# Substitutions in a minibinder against ThiS

The target is the bacterial thiamine biosynthesis protein ThiS.

Target sequence: MNNMNTAPQDTIQVNGHPVPLTEGLSVADAVADLTGRDITAAGRAADGRPLGIAVALDHAVVPRSRWSDTLLEANQTVEIVTAVQGG

Starting binder sequence: SKFSEEEEKEYLKILRKAKSFDELAEEVLEFAKENGGISRLDMPYDLLDVLYKEIKKANKEGKKEEAKELMEISDLVDELYGKVREEEKRRAQ

The two are predicted to dock like this:
Amino acid sequence: MNNMNTAPQDTIQVNGHPVPLTEGLSVADAVADLTGRDITAAGRAADGRPLGIAVALDHAVVPRSRWSDTLLEANQTVEIVTAVQGG
Amino acid sequence: SKFSEEEEKEYLKILRKAKSFDELAEEVLEFAKENGGISRLDMPYDLLDVLYKEIKKANKEGKKEEAKELMEISDLVDELYGKVREEEKRRAQ
Repeated sequence: MNNMNTAPQDTIQVNGHPVPLTEGLSVADAVADLTGRDITAAGRAADGRPLGIAVALDHAVVPRSRWSDTLLEANQTVEIVTAVQGG
Repeated sequence: SKFSEEEEKEYLKILRKAKSFDELAEEVLEFAKENGGISRLDMPYDLLDVLYKEIKKANKEGKKEEAKELMEISDLVDELYGKVREEEKRRAQ
């Protein structure tokens, strides 16, 4: 009688990790959640510094101005790429 | 439509020399006007695709300064894309 292990929610992949899909979730939401950045509609940080983030959805680049009006769908793959500051 | 490999190299060279958004926008928009108008206004998108792939390659190869420079160029091209799309919306009215 314990068949409650079903996962009824849809998911997307973000940098190889499954993430729950909620209705109306956008590319901008995924980027903000992953990076913690406040992102303007023009794709710049509020402090005027370069954002340093590029995004692809199902292997197609998504320009920053389209992040907020690009809604995510089940089983899509979001790749979020930064220029790593190291060494 | 995609650039030829030689066009990609030429535009990456121009983009690396641009000192400001205004210089970049003038070069790209002038090129689009010379080459048939609206069909060339998707060129910033094609450049973003090239830059995205080059940034991933630079990261994978550990070329951190190259990845940083490419990302800075990508930020400028992305801003240009937004302005081109705004202009297209205004003309469609």

All structures and effects of sequence changes are inferred from a computer model, not measured.

## Step 1: Lys64Ile, Asp75Val, Asp78Glu

Together, Lys64Ile, Asp75Val and Asp78Glu are predicted to be strongly unfavorable for binding, so the starting design remains the running best. In binder helix 4, Asp75 hydrogen-bonds to the backbone of target Gly52 and forms a salt bridge with target Arg64. Valine's side chain can do neither. Glu78 gains its own bridge to that arginine, while Ile64 only grazes the target. The lost bonds at 75 are a plausible cause, though not an isolated one.

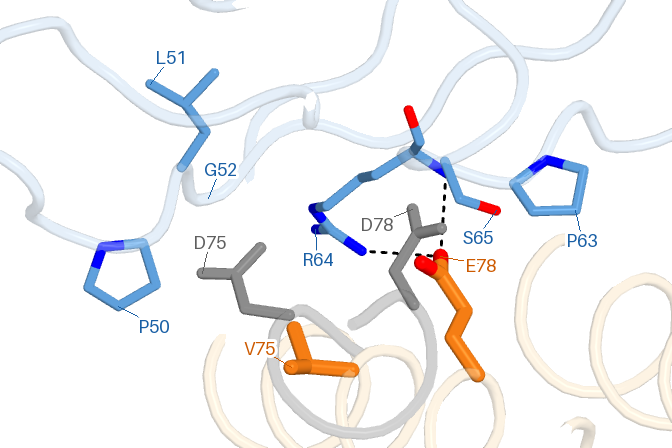
Asp78Glu and Asp75Val near target Gly52, Pro63 and Arg64, with old side chains gray, new ones orange and target residues blue. Each close-up shows one of several predicted models, with close polar atoms joined by dashes; the text counts only contacts that most of the models share.

## Step 2: Glu30Lys

For the Glu30Lys variant, predicted affinity rises, making it the running best. This helix 2 position has no stable target contact with either charge. Binder Met71 gains packing against target Val81, but the contacts offer no direct explanation.

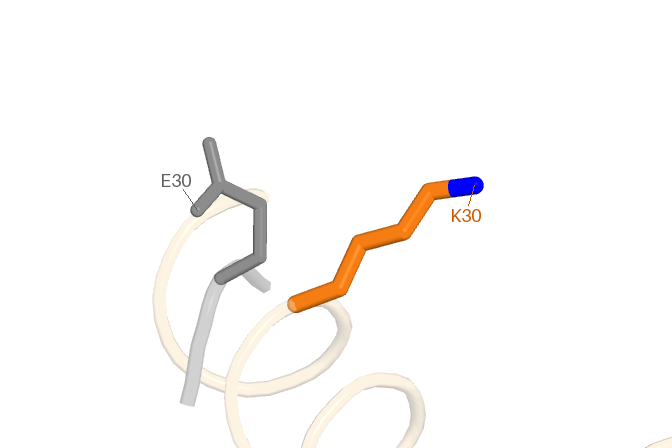
Glu30Lys, with the old binder laid onto the new pose and no target residue close enough to draw.

## Step 3: Tyr45Val, Asp75Glu, Arg85Met

Combining Tyr45Val, Asp75Glu and Arg85Met seems to diminish affinity in the model, and the set is dropped. Tyr45, in binder helix 3, lies against target Val61 and Pro63 and hydrogen-bonds to the Val61 backbone; the shorter valine hardly reaches them. Met85 gives up arginine's bond to the backbone of target Ser65 and its salt bridge with target Asp69. Glu75 still bonds to target Gly52 but loses the bridge to Arg64. Any of these losses could contribute.

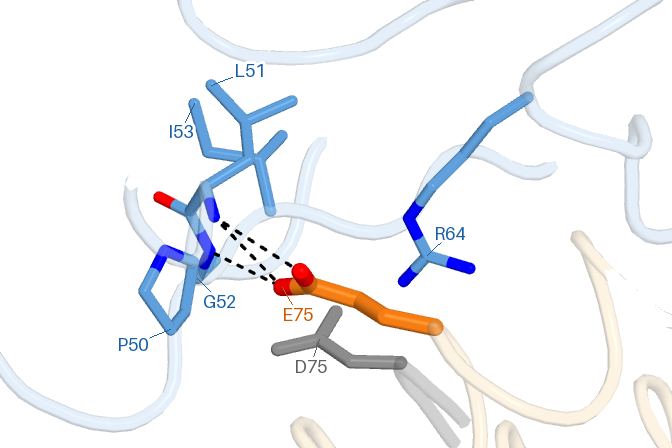
Asp75Glu beside target Pro50, Leu51, Gly52 and Arg64.

## Step 4: Asp75Ala

Variant Asp75Ala shows a large loss in predicted affinity and is discarded. Alanine removes the bond to the target's Gly52 backbone and the bridge to its Arg64, and the binder shifts position. Binder Asp78 picks up a bridge to that arginine, evidently without compensating. This single substitution suggests that position 75 needs a side chain able to hydrogen-bond to the target loop.

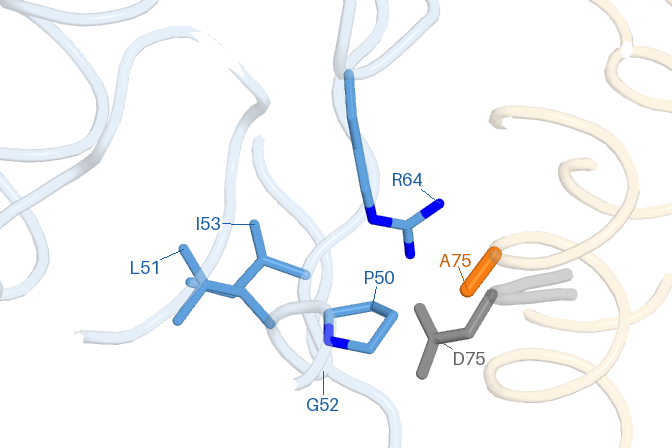
Asp75Ala beside target Gly52, Ile53 and Arg64.

## Step 5: Leu48Asp, Tyr52Gln, Met71His

The model estimates that Leu48Asp, Tyr52Gln and Met71His together sharply diminish binding, and none is kept. No reliable bound arrangement emerges, so the new contacts are unknown. In the running best, binder Leu48 covers target Val61 and Pro63, while binder Tyr52 and Met71 cover a patch including target Ala54 and Val81. Polar replacements probably suit this largely nonpolar surface poorly.

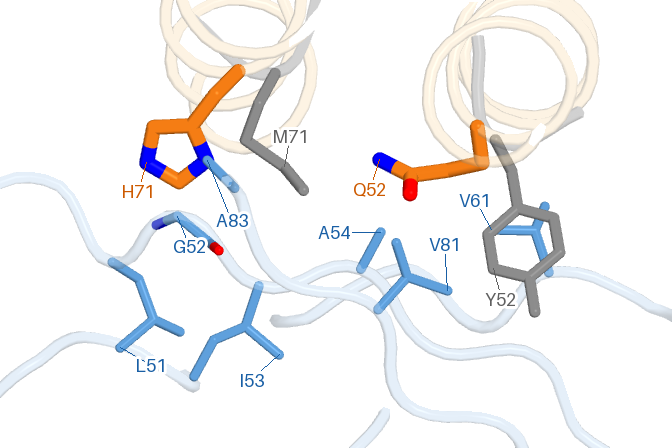
Tyr52Gln and Met71His, with the variant laid onto the earlier pose near target Ala54, Val61, Val81 and Ala83.

## Step 6: Asp46Gln, Asp49Val, Asp75Gln

The set Asp46Gln, Asp49Val and Asp75Gln is predicted to be favorable for binding and becomes the running best. Val49, in helix 3, packs against target Val61, which aspartate only brushed. Gln75 retains the bond to the backbone of target Gly52 without a salt bridge, suggesting that the hydrogen bond matters more than the charge. Position 46 makes no lasting contact either way. The gain cannot be assigned to one substitution.

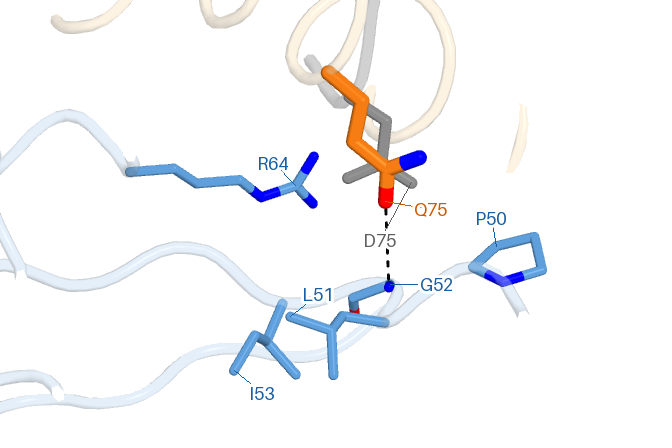
Asp75Gln beside target Gly52, Ile53 and Arg64.

## Step 7: Gly82Ala

For the Gly82Ala variant, predicted affinity stays about level, and the running best is unchanged. Alanine generally suits a helix better than glycine, but both residues merely skim target Ser65 from helix 4.

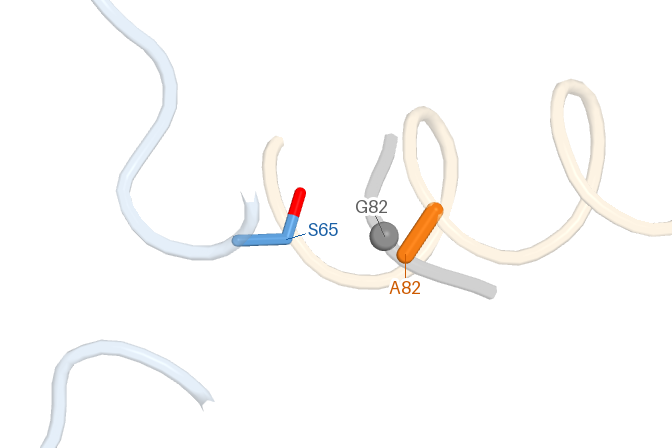
Gly82Ala beside target Ser65.

## Step 8: Ser4Thr

Ser4Thr seems to leave modelled affinity essentially intact and is not adopted. Neither small hydroxyl side chain engages the target from this loop near the binder's N-terminus.

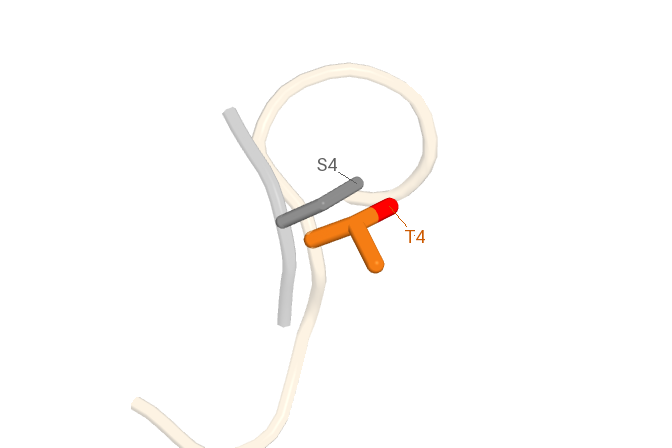
Ser4Thr, with no target residue close enough to draw.

## Step 9: Lys64Glu, Gln75Glu, Asp78Glu

The variant with Lys64Glu, Gln75Glu and Asp78Glu shows little change in predicted affinity and is not kept. Glu75 preserves the bond to target Gly52 and restores a salt bridge to target Arg64. Glu78 makes the same contacts as aspartate, while Glu64 loosens lysine's packing against target Val84. Either the added bridge is worth little or the other changes offset it.

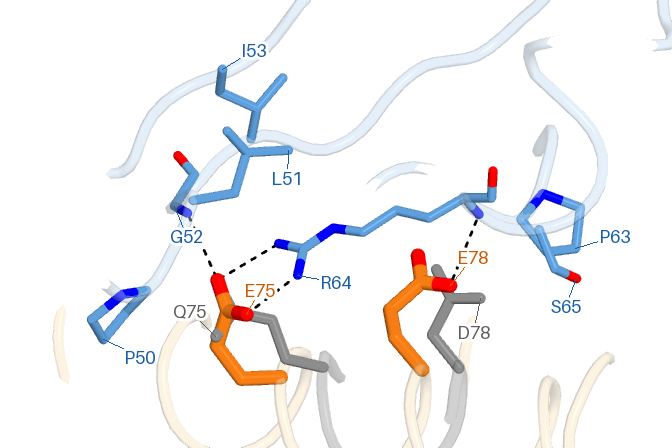
Gln75Glu and Asp78Glu near target Gly52, Pro63 and Arg64.

## Step 10: Gln75Lys

The model estimates that Gln75Lys diminishes binding, so glutamine stays. Lysine loses the bond to the backbone of target Gly52 and makes only glancing contacts. It also brings a positive charge near target Arg64. Length and polarity alone thus appear insufficient here.

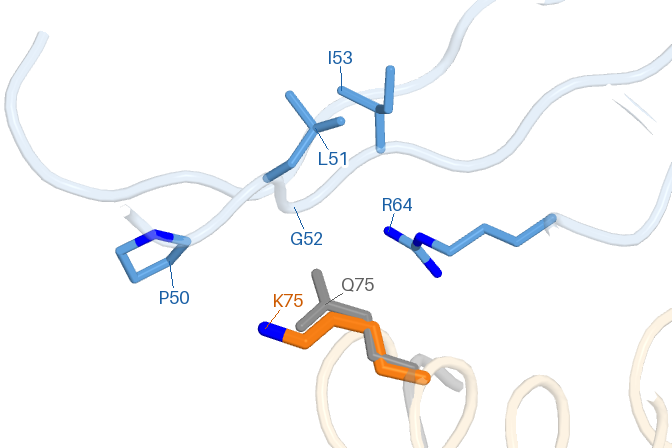
Gln75Lys beside target Pro50, Leu51, Gly52 and Arg64.

## Step 11: Tyr52Phe, Lys64Leu, Asp78His

Together, Tyr52Phe, Lys64Leu and Asp78His are predicted to be highly unfavorable for binding and are dropped. Phe52 keeps tyrosine's packing but lacks the hydroxyl that bonds to target Glu79. His78 retains aspartate's contacts but removes a negative charge beside target Arg64, and Leu64 scarcely meets target Val84. Binder Gln75 also loses its bond to target Gly52. The missing hydrogen bonds may explain the drop, although no substitution is tested separately.

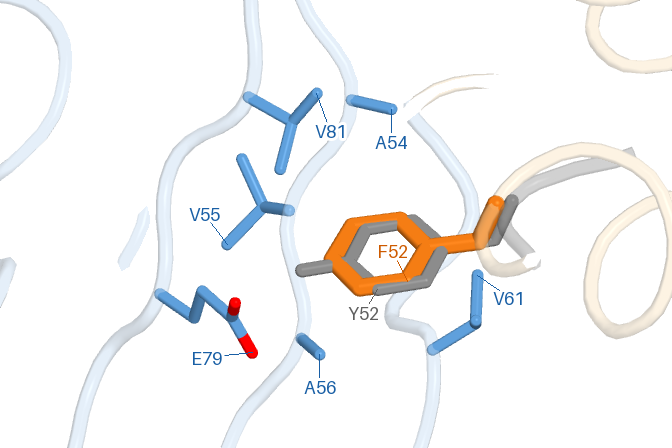
Tyr52Phe among target Ala54, Val55, Ala56, Val61, Glu79 and Val81.

## Step 12: Phe31Leu, Ser74Phe, Gly82Ala

For the variant with Phe31Leu, Ser74Phe and Gly82Ala, predicted affinity rises, giving a new running best. Ser74 has no persistent target contact, whereas Phe74 reaches from helix 4 onto target Ala54 and Val61. Binder Gln75 gains a bond to the backbone of target Ile53, and binder Glu79 a bridge to target Arg64, though binder Val49 leaves Val61. Leu31 makes no stable contact and Gly82Ala alone was neutral, so the new ring on nonpolar surface is the likeliest, though unproven, contributor.

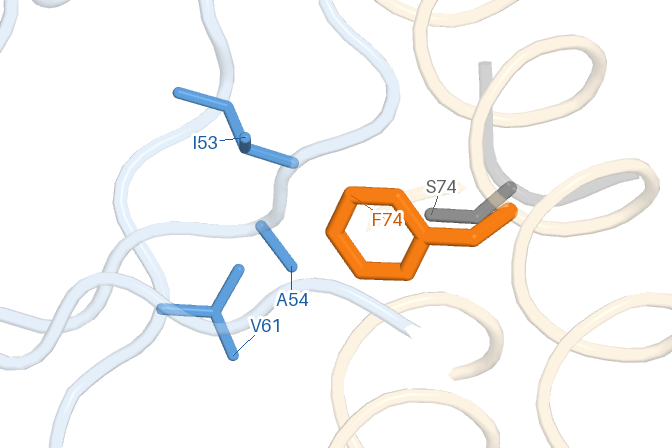
Ser74Phe beside target Ile53, Ala54 and Val61.

## Step 13: Ile55Thr

Ile55Thr seems to leave affinity much the same in the model and is not carried forward. Both side chains sit in helix 3 at the fringe of target Val81, so the added polarity probably has little packing to disturb.

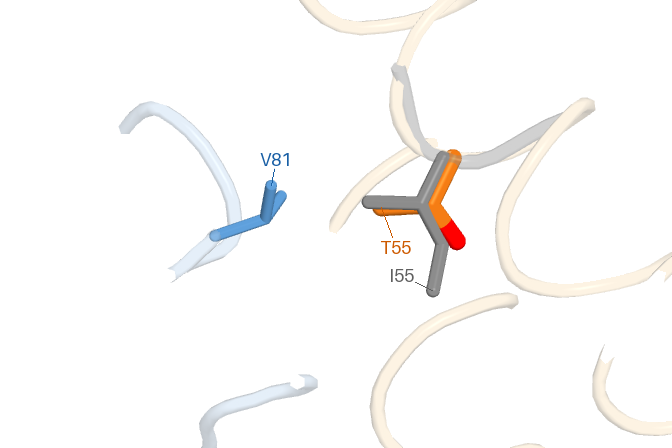
Ile55Thr beside target Val81.

## Step 14: Phe21Leu, Phe74Ser, Arg85Phe

The variant with Phe21Leu, Phe74Ser and Arg85Phe shows a loss in predicted affinity and is discarded. Ser74 gives up the packing on target Ala54 and Val61, and the bonds gained alongside Phe74 disappear. Phe85 still rests against target Arg66 but cannot make arginine's bonds to target Ser65 and Asp69. Position 21, in helix 2, has no lasting target contact. The changes at 74 and 85 could both be costly.

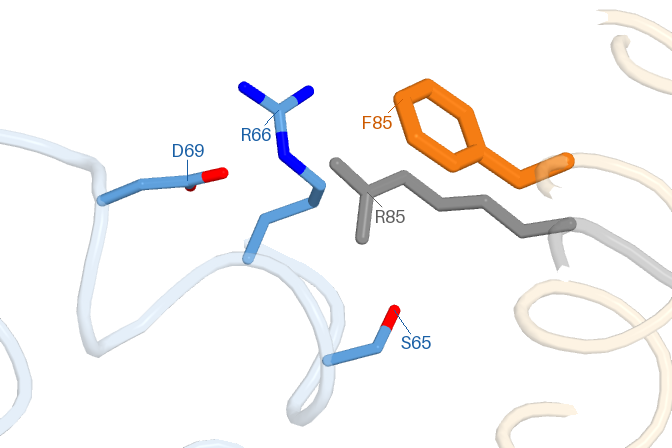
Arg85Phe beside target Ser65, Arg66 and Asp69.

## Step 15: Tyr45Asn, Ile55His, Ala82Leu

The model estimates that Tyr45Asn, Ile55His and Ala82Leu together diminish binding, so the running best stands. Asn45 loses tyrosine's backbone bond to target Val61 and most of its packing, as valine did. His55 remains peripheral. Leu82 adds contact with target Arg44 and Ser65, but binder Asn59 loses its bond to target Thr82. Both unfavorable sets involving position 45 remove the ring, which suggests that it matters.

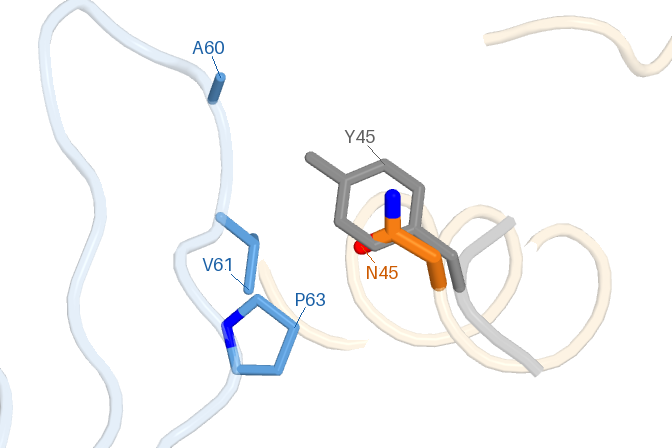
Tyr45Asn beside target Ala60, Val61 and Pro63.

## Step 16: Leu48Met, Ile55Val, Tyr81Asn

The set Leu48Met, Ile55Val and Tyr81Asn is predicted to be roughly neutral for binding and is not adopted. Met48 keeps leucine's contact with target Pro63 and extends to Val61. Asn81 gives up most of tyrosine's packing on that proline, and Val55 stays at the margin. The gains and losses may cancel, or each may be small.

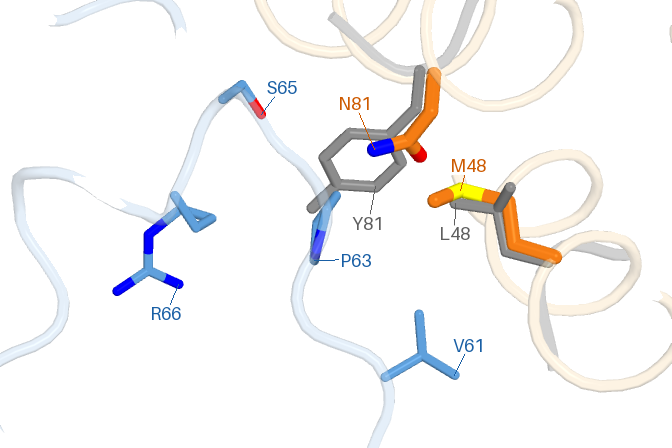
Leu48Met and Tyr81Asn near target Val61, Pro63, Ser65 and Arg66.

## Final design

The best design overall comes from step 12 and is predicted to bind far better than the start, with a confidently modelled interface. It carries Glu30Lys, Phe31Leu, Asp46Gln, Asp49Val, Ser74Phe, Asp75Gln and Gly82Ala.

Final sequence: SKFSEEEEKEYLKILRKAKSFDELAEEVLKLAKENGGISRLDMPYQLLVVLYKEIKKANKEGKKEEAKELMEIFQLVDELYAKVREEEKRRAQ

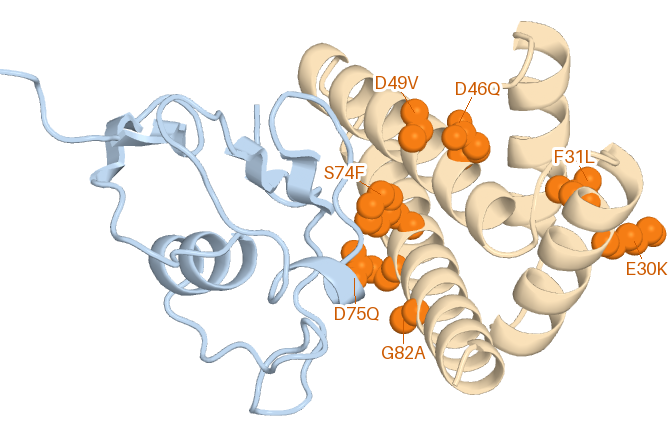
The final complex, with the target pale blue, the binder pale orange and side chains that differ from the start shown as orange spheres.

## What this target wants from a binder

The predictions favor large, mostly nonpolar side chains from helices 3 and 4 over target Ala54, Val61, Pro63, Val81 and Ala83. Binder Tyr45, Leu48, Tyr52, Met71 and Phe74 provide this cover, and methionine appears tolerated at 48. The two tyrosines also hydrogen-bond to the target's Val61 backbone and Glu79. Most of this evidence comes from combined substitutions.

Binder position 75 has the clearest preference: a side chain that hydrogen-bonds to the target backbone at Gly52 or Ile53. Glutamine does so in the final design, and aspartate and glutamate also can, while alanine and lysine each lower predicted affinity.

Around this core, the favored design pairs binder Asp78 and Glu79 with target Arg64, binder Lys56 with target Glu79, and binder Arg85 with target Asp69. Binder Asn59 bonds to the backbone of target Thr82. Positions 4, 55 and 82 tolerate the modest changes tried singly.

The predictions argue against making the nonpolar core polar, shrinking Tyr45, removing the bonding groups of Tyr52 or Arg85, and putting a small nonpolar or positively charged residue at 75.